The starting design is a 70-residue minibinder that lays its second strand alongside a strand of the cell division protein FtsQ/DivIB from Teredinibacter turnerae. Nothing here has been assayed: all structures and effects on binding are computed predictions.

Target sequence: MLAFLGVLVFGINWSKGLHKIQTMVNRPVSSISVKGEFSHLTKDYLQQVVVKQMNGDFVDLDLRSMRAALEAEPWVQTANVRRIWPDRLEISIQEQKPIARWGREGFINAQGRLIDVENNSTLAGLPVFYGPRSKSNEIAQTYLATAEILSTSGFGLMGIQVDETLSWRIYLTDNVEIIIGQYDVLEKLNNFLLVYQNNLEEKKDQLARVDMRYDHGMAVSWKPKPDVPQLQASR

Starting design: MKKKKKKKLAILSFQPGSDDSVDIFIFLEDADFKGDEFKKLLKEFIKLFKKILKKNKDKTKVKEFKIINL

Co-folded model of the target and the binder:
């Protein structure tokens, strides 16, 4: 009689132990923490993206799906999602850092990756690129090299345009346009600077256009000379 | 090898219309400019001249021609 009761009591305690272990493992998510530095994203928004992917208890969550949903967001460069036991998620986000605006809408980063958003006017101080999306990497790399070449010249880089014929135009500060054409963008920029530093620098404020669609030279056009000093008063 | 002589720059300044001013800069290197490259360069500048004259009513004037060392 006593041995039978001992087996029953041991069996009941074992079942309670298994249930306690199961409730510790199968818990709902209690909180979602978000780490990162944000200029365009919010922690609340990123939490909502993750919550939409949640389908089940903490141990059953598909973290790969959550990471993919986060990385589908335009302003997310990289995302990581991990479990913090026993019932929390941690999201780590690296936000996109644009180097330029891309056309009328969106931005581009230093790796040539497009940031597809509706409005790029919030960063109007960035240069603007126009071109085929398939050339975005080449345009970004050419911009970075061009900015380095121009760094000592006193010119700022305002934009790059690549048209449907793959012809390049570069727009500098003070409304200066450099017409490169299809080939040798960086070589032609260096040739422009060589001529500029030796012949054009004293008339920088009169410079309008430099046409470099020639193998061995350039044609420089000048702004019209004003008749009377202009202080933005009369036109 | 190519640097026995300093680069030279030919400068042609002209006024295609009353308010327009254009300077043409040509790099003069040790390369042979009497071949197809020189002919191609001349053809491109002739096309530029023709465009300017077609769009301007004023007579085009040559202001200056000079060669300098860079």
């Amino acid at each position: 009689m006593l041995a039978f009761l001992g087996v029953l009591v041991f069996g009941i305690n074992w079942s309670k132990g298994l249930h306690k272990i199961q409730t510790m493992v199968n818990r709902p998510v209690s909180s979602i923490s978000v780490k990162g530095e944000f200029s365009h994203l919010t922690k609340d928004y990123l939490q909502q993206v993750v919550v939409k992917q949640m389908n089940g208890d903490f141990v059953d969550l598909d973290l790969r799906s959550m990471r993919a949903a986060l990385e589908a967001e335009p302003w997310v460069q990289t995302a990581n999602v991990r479990r913090i036991w026993p019932d929390r998620l941690e999201i780590s986000i690296q936000e996109q850092k644009p180097i330029a605006r891309w056309g009328r809408e969106g931005f581009i980063n230093a790796q040539g990756r497009l940031i597809d958003v509706e409005n790029n006017s919030t960063l109007a101080g960035l240069p603007v690129f126009y071109g085929p999306r398939s050339k975005s990497n080449e345009i970004a790399q050419t911009y970075l090299a061009t900015a380095e070449i121009l760094s000592t010249s006193g010119f700022g880089l305002m934009g790059i345009q690549v048209d449907e014929t793959l012809s390049w135009r570069i727009y500098l500060t003070d409304n200066v346009e450099i017409i490169i054409g299809q080939y040798d963008v960086l070589e032609k920029l260096n040739n422009f600077l060589l001529v500029y530093q030796n012949n054009l620098e004293e008339k920088k404020d009169q410079l309008a256009r430099v046409d470099m669609r020639y193998d061995h030279g350039m044609a420089v056009s000048w702004k019209p000379k004003p008749d009377v000093p202009q202080l933005q008063a009369s036109r | 090898m190519k640097k026995k002589k300093k680069k030279k720059l030919a400068i042609l300044s002209f006024q295609p219309g009353s308010d327009d001013s254009v300077d043409i800069f040509i790099f003069l290197e040790d390369a042979d400019f009497k071949g197809d490259e020189f002919k191609k360069l001349l053809k491109e500048f002739i096309k530029l001249f023709k465009k300017i004259l077609k769009k301007n009513k004023d007579k085009t004037k040559v202001k200056e021609f000079k060669i300098i060392n860079l």

Residues numbered up to 70 below are the binder's, and all higher numbers are the target's. Binder Ser21, Asp23, Phe25 and Phe27 form backbone hydrogen bonds with target Trp222, Val220, Met218 and His216, respectively. Leu9, Phe25 and Phe27 gather around Val195 on a target helix, while from the binder's helix Lys40 forms a salt bridge with Asp215 and Glu44 leans on Tyr214. Each variant is compared with the baseline, the best design so far.

The first variant is Asp23Ile/Ile24Lys/Phe33Tyr. Asp23 hydrogen-bonds to Trp222 besides pairing with Val220, Ile24 grazes Met218 and Ala219, and loop residue Phe33 has no lasting contact. When these substitutions enter the baseline, predicted binding declines sharply. No reliable pose emerges. Losing the Trp222 bond or putting a charge beside the paired strands could be responsible.

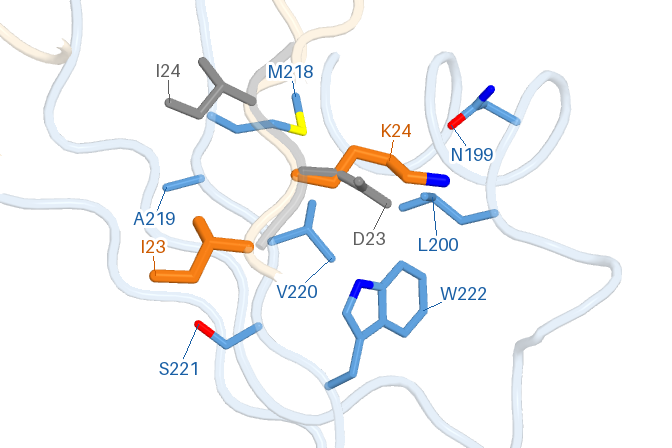
Ile24Lys and Asp23Ile, old side chains gray and new ones orange, with target residues including Met218, Ala219, Val220 and Trp222 in blue. Throughout, dashed lines are the polar contacts of just the one model drawn; the text follows the consensus of the predictions, so the two can differ.

Leu9Glu/Asp23Trp changes the first-strand leucine that touches Val195, along with the aspartate bonded to Trp222. Of the two designs, the better predicted binder is the baseline, by far. The variant's placement is uncertain, but a carboxylate probably suits Val195 poorly, and tryptophan may crowd the strand pair.

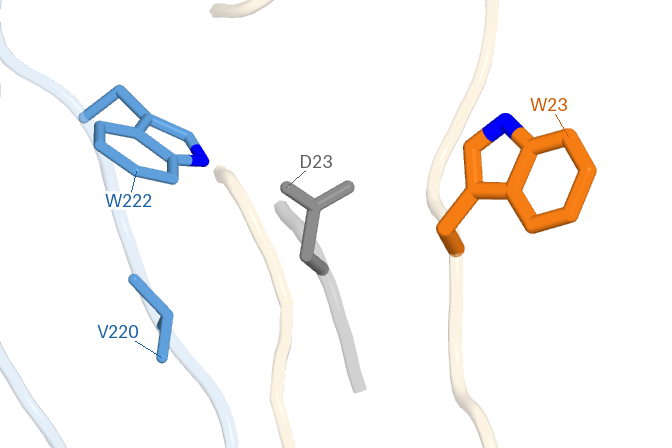
Asp23Trp, laid onto the earlier design's pose, with target Val220 and Trp222.

In Leu9Gln/Ser21Ile/Ile24Met/Phe27Leu, the outgoing Leu9 touches Val195, Ser21 rests on Trp222, Ile24 grazes the target strand, and Phe27 spans Asn191, Val195, His216 and Met218. This variant's modelled grip is looser than before. Without a dependable pose, contacts cannot show which substitution is at fault.

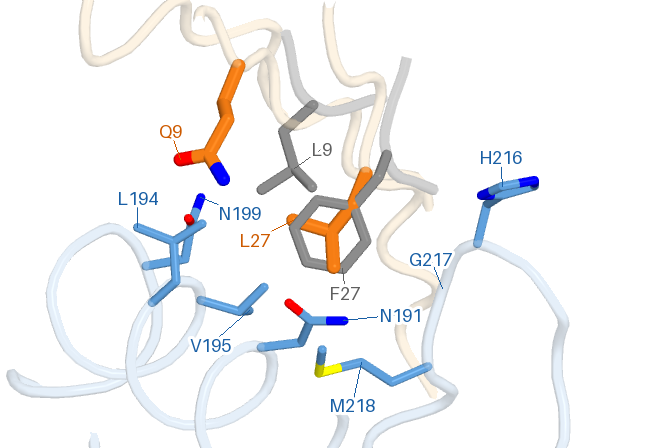
Phe27Leu and Leu9Gln with target Asn191, Leu194, Val195, His216 and Met218.

Ser18Asn/Asp23Pro/Ile52Leu alters the residue paired with Val220, plus a loop and a helix position that lack stable contacts. The binder bearing it is predicted to underperform the baseline, and its position is unresolved. Proline has no amide hydrogen to donate, so it plausibly interrupts the strand pairing.

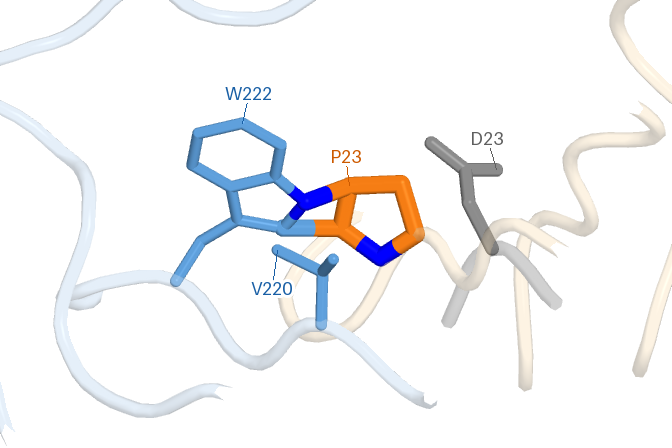
Asp23Pro with target Val220 and Trp222.

Ser21Ile/Asp23Pro/Phe27Leu replaces the backbone partners of Trp222, Val220 and His216. These substitutions reduce predicted affinity. Again no trustworthy pose results, and proline in mid-strand is the likeliest cause, though it is not tested alone.

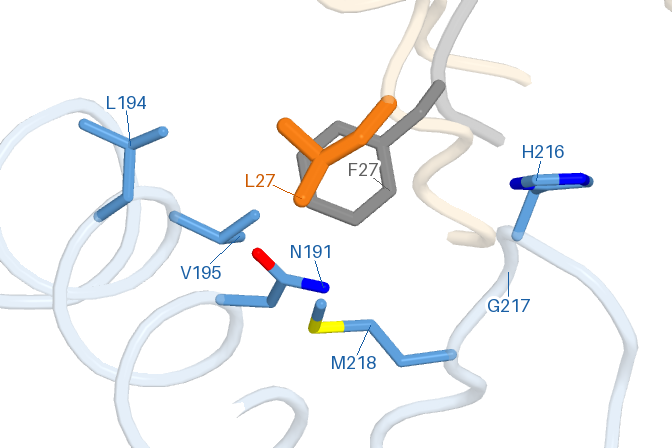
Phe27Leu with target Asn191, Leu194, Val195, His216 and Met218.

In Ser21Glu/Val22Ile/Phe33Met/Phe45Glu, the old Ser21 pairs with Trp222, Val22 brushes the target strand, Phe33 is uninvolved, and helix residue Phe45 just reaches Tyr214. Under these substitutions, computed binding is essentially unaffected, and the baseline stays. Glu21 lies against Trp222 without the backbone bond, Glu45 meets His216, and Phe49 settles onto Tyr214, Met218 and Ala219. Gains and losses may cancel.

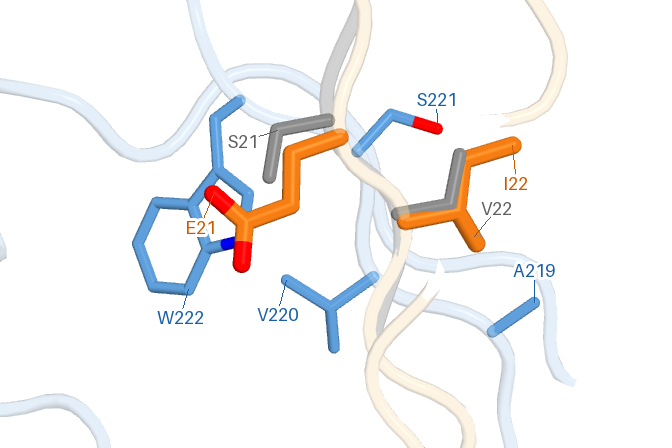
Ser21Glu and Val22Ile with target Ala219, Val220, Ser221 and Trp222.

Lys6Tyr/Ile24Met/Phe27Leu/Leu53Tyr changes two loop residues without stable contacts, the lightly engaged Ile24, and the ring lying between Val195 and His216. When it is introduced, predicted binding improves, and the variant becomes the baseline. Tyr6 and Leu27 both reach Leu194, and Met24 covers Ala219. Leu27 retains Asn191, Val195 and the backbone bond to His216, while Tyr53 finds no partner and Ser21 loses its backbone bond. Added nonpolar burial may explain the gain, though no single substitution can be credited.

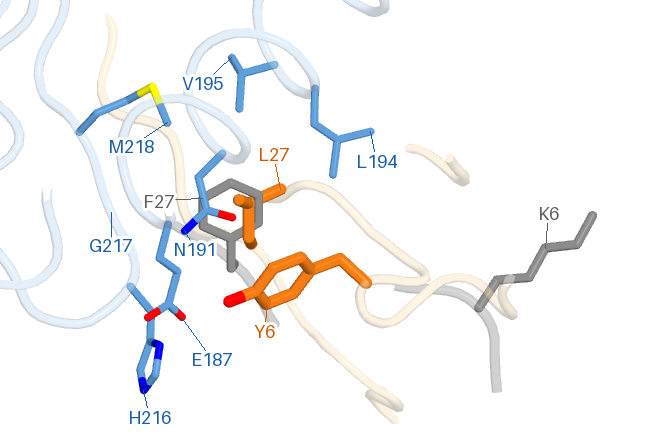
Phe27Leu and Lys6Tyr with target Glu187, Asn191, Leu194, Val195 and His216.

In Lys4Asn/Tyr6Phe/Ser21Ile, loop residue Lys4 starts without a partner, Tyr6 sits on Leu194, and Ser21 skims the strand around Trp222. Of baseline and variant, neither is the better predicted binder, so the baseline stands. Asn4 grazes Leu194, Phe6 touches Leu194 and His216, and Ile21 rests on Trp222. The Tyr6 hydroxyl seems dispensable here.

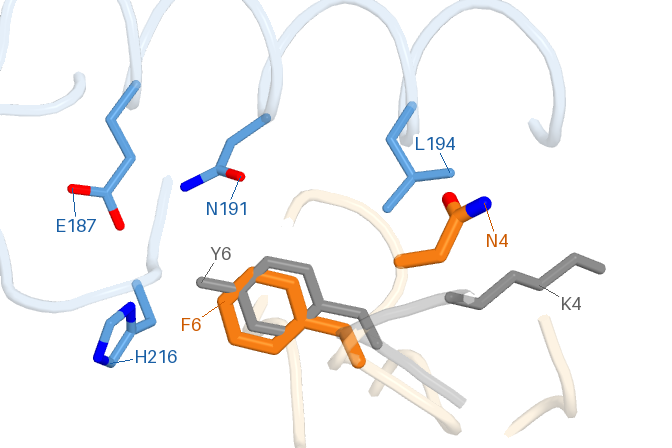
Tyr6Phe and Lys4Asn with target Glu187, Asn191, Leu194 and His216.

Ala10Val/Ile52Leu/Lys54Pro alters the first strand, the helix and the following loop, all at positions without lasting target contacts. The variant's modelled grip is tighter than before, and it is carried forward. Leu52 lies against Arg213 and Tyr214, Phe45 engages Tyr214 and Gly217, and Tyr53 hydrogen-bonds to Asp211. Val10 and Pro54 remain unengaged, so any contribution is probably indirect, perhaps through seating the helix.

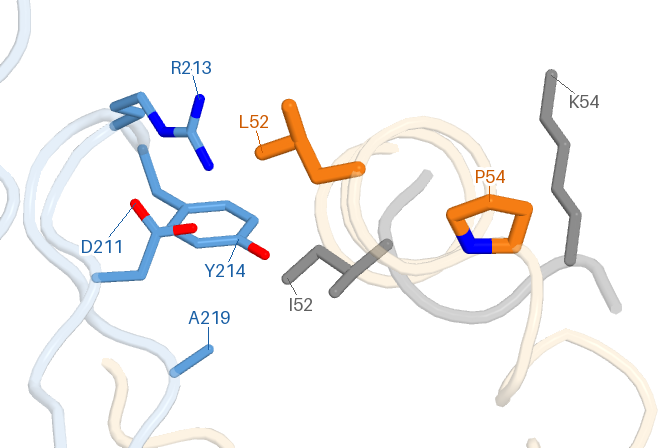
Ile52Leu and Lys54Pro with target Asp211, Arg213, Tyr214 and Ala219.

Tyr6Lys/Leu52Ile/Tyr53Leu restores three starting residues. In the baseline, Tyr6 touches Leu194 and hydrogen-bonds to His216, Leu52 covers Arg213 and Tyr214, and Tyr53 bonds to Asp211. The binder bearing these reversions is predicted to underperform the baseline badly. Lys6 and Leu53 hold nothing, Ile52 keeps only Tyr214, and other losses include the salt bridge from Lys5 to Glu187. As a group, the replaced residues appear to anchor the binder on either side of the paired strands.

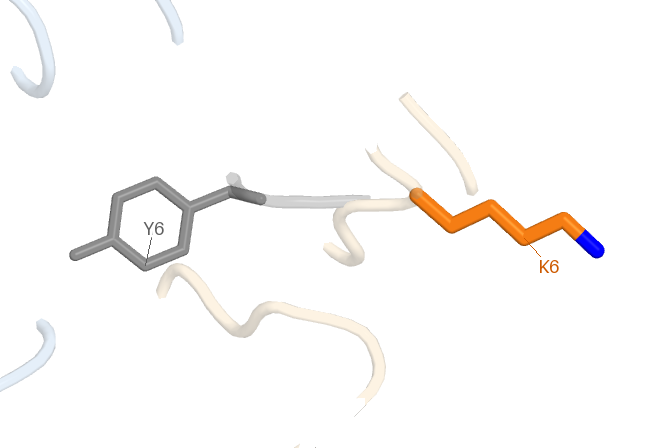
Tyr6Lys, with the old binder laid onto the new pose and no target residue near enough to draw.

Asp19Glu/Leu48Phe/Leu52Met changes a loop residue that skims Trp222 and Pro224, and two helix leucines resting on Tyr214. The substitutions are roughly neutral for predicted affinity and are not kept. Phe48 maintains the Tyr214 contact, while Glu19 and Met52 touch the target only lightly. This patch seems to accept more than one nonpolar shape.

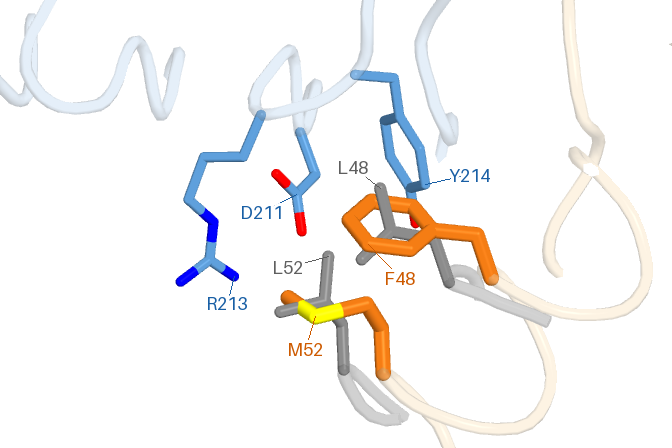
Leu52Met and Leu48Phe with target Asp211, Arg213 and Tyr214.

Asp23Pro/Phe49Tyr replaces the aspartate bonded to Val220 and Trp222, and a helix ring that sits on Ala219. Under this pair, computed binding is much worse, with no credible pose. Proline probably breaks the pairing, although the added hydroxyl near Ala219 may also carry a cost.

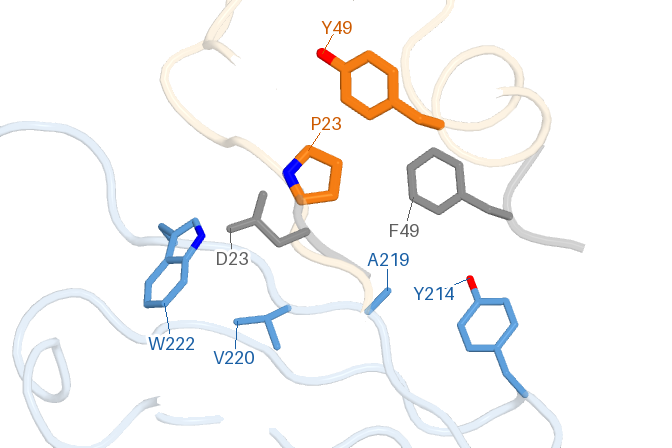
Asp23Pro and Phe49Tyr with target Tyr214, Ala219, Val220 and Trp222.

In Ile26Ser/Leu27Ser, the old Ile26 brushes His216 and Gly217, while Leu27 fits against Asn191, Leu194 and Val195. When both serines are introduced, predicted binding declines steeply, and the binder cannot be placed reliably. Small polar side chains likely give up hydrophobic burial and may destabilize the strand itself.

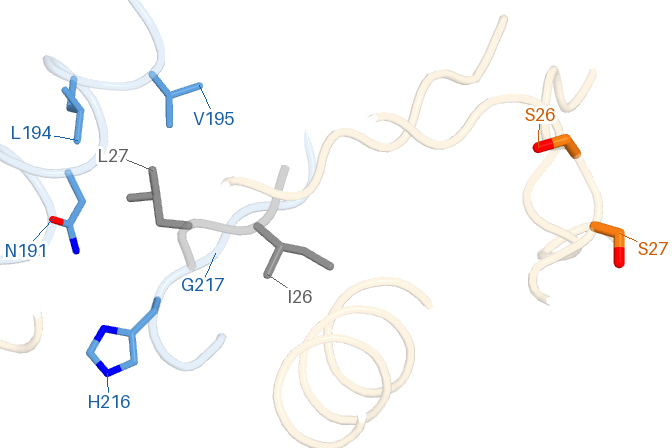
Leu27Ser and Ile26Ser, laid onto the earlier design's pose, with target Asn191, Leu194, Val195, His216 and Gly217.

Lys4His/Asn56Trp changes two loop residues, neither in regular contact with the target. Of the two designs, the better predicted binder is the variant, by a wide margin, and it becomes the baseline. His4 takes over Leu194 from Tyr6, Ser21 regains its backbone bond to Trp222, and Trp56 has no stable partner. The Lys5 salt bridge and the contact of Met24 with Ala219 are lost. These exchanges do not readily explain so large a gain.

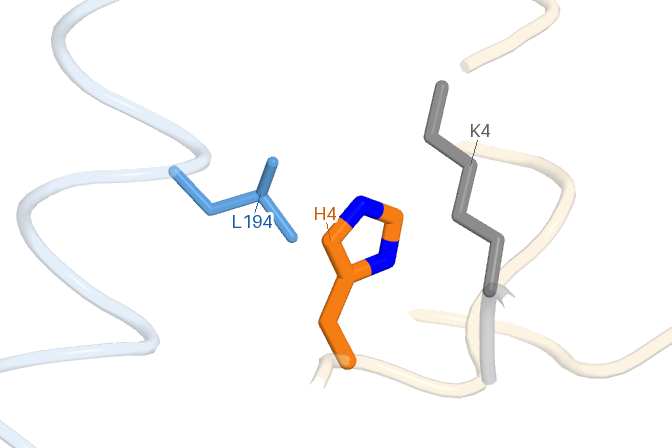
Lys4His with target Leu194, the old binder laid onto the new pose.

Ile26Phe/Lys55Glu replaces the isoleucine brushing His216 and Gly217, and an unengaged loop lysine. The variant's modelled grip is no tighter or looser than before, so the baseline is retained. Phe26 presses on His216 and Gly217, and Ile11, Leu41 and Phe45 gain contacts. Losses, including Tyr6 on His216 and the Ser21 backbone bond, may offset this.

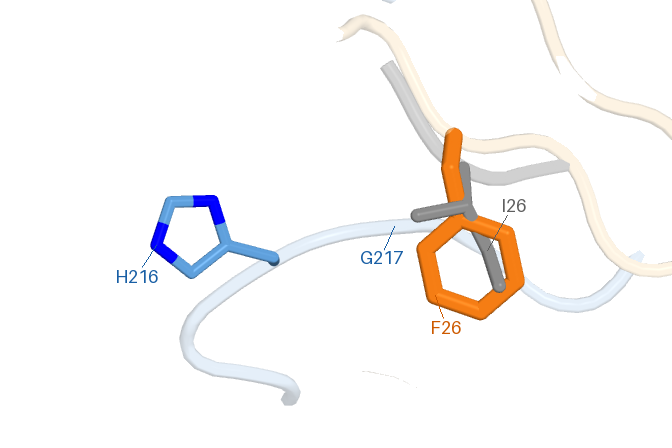
Ile26Phe with target His216 and Gly217.

The best design overall carries Lys4His/Lys6Tyr/Ala10Val/Ile24Met/Phe27Leu/Ile52Leu/Leu53Tyr/Lys54Pro/Asn56Trp. Its interface is modelled with confidence, and it is predicted to bind far better than the start.

Final design: MKKHKYKKLVILSFQPGSDDSVDMFILLEDADFKGDEFKKLLKEFIKLFKKLYPKWKDKTKVKEFKIINL

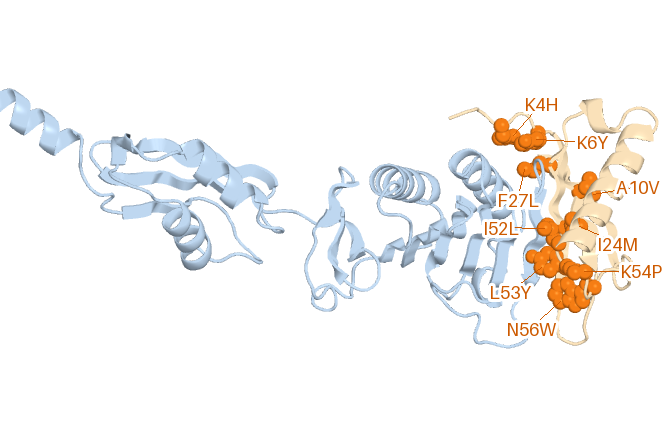
The whole final complex, target pale blue and binder pale orange, with side chains that differ from the start as orange spheres.

Against this target, the predictions favor an unbroken binder strand whose positions 21, 23, 25 and 27 pair with Trp222, Val220, Met218 and His216. Position 21 tolerates several side chains, whereas every variant replacing Asp23 fares worse, though always with other substitutions present. Hydrophobic residues suit the face toward Leu194 and Val195: Phe25, which is never varied, and leucine or phenylalanine at 27.

Around that core, the predictions favor rings at 4 and 6 for Leu194 and His216, nonpolar side chains at 24, 45, 48 and 52 around Tyr214, and tyrosine at 53 for Asp211. Val10, Pro54 and Trp56 accompany gains without a clear interface role. The changes to avoid, judging from combined substitutions, are proline within the pairing strand, polar or charged residues at 9, lysine at 24, serines at 26 and 27, and reverting 6, 52 and 53 together.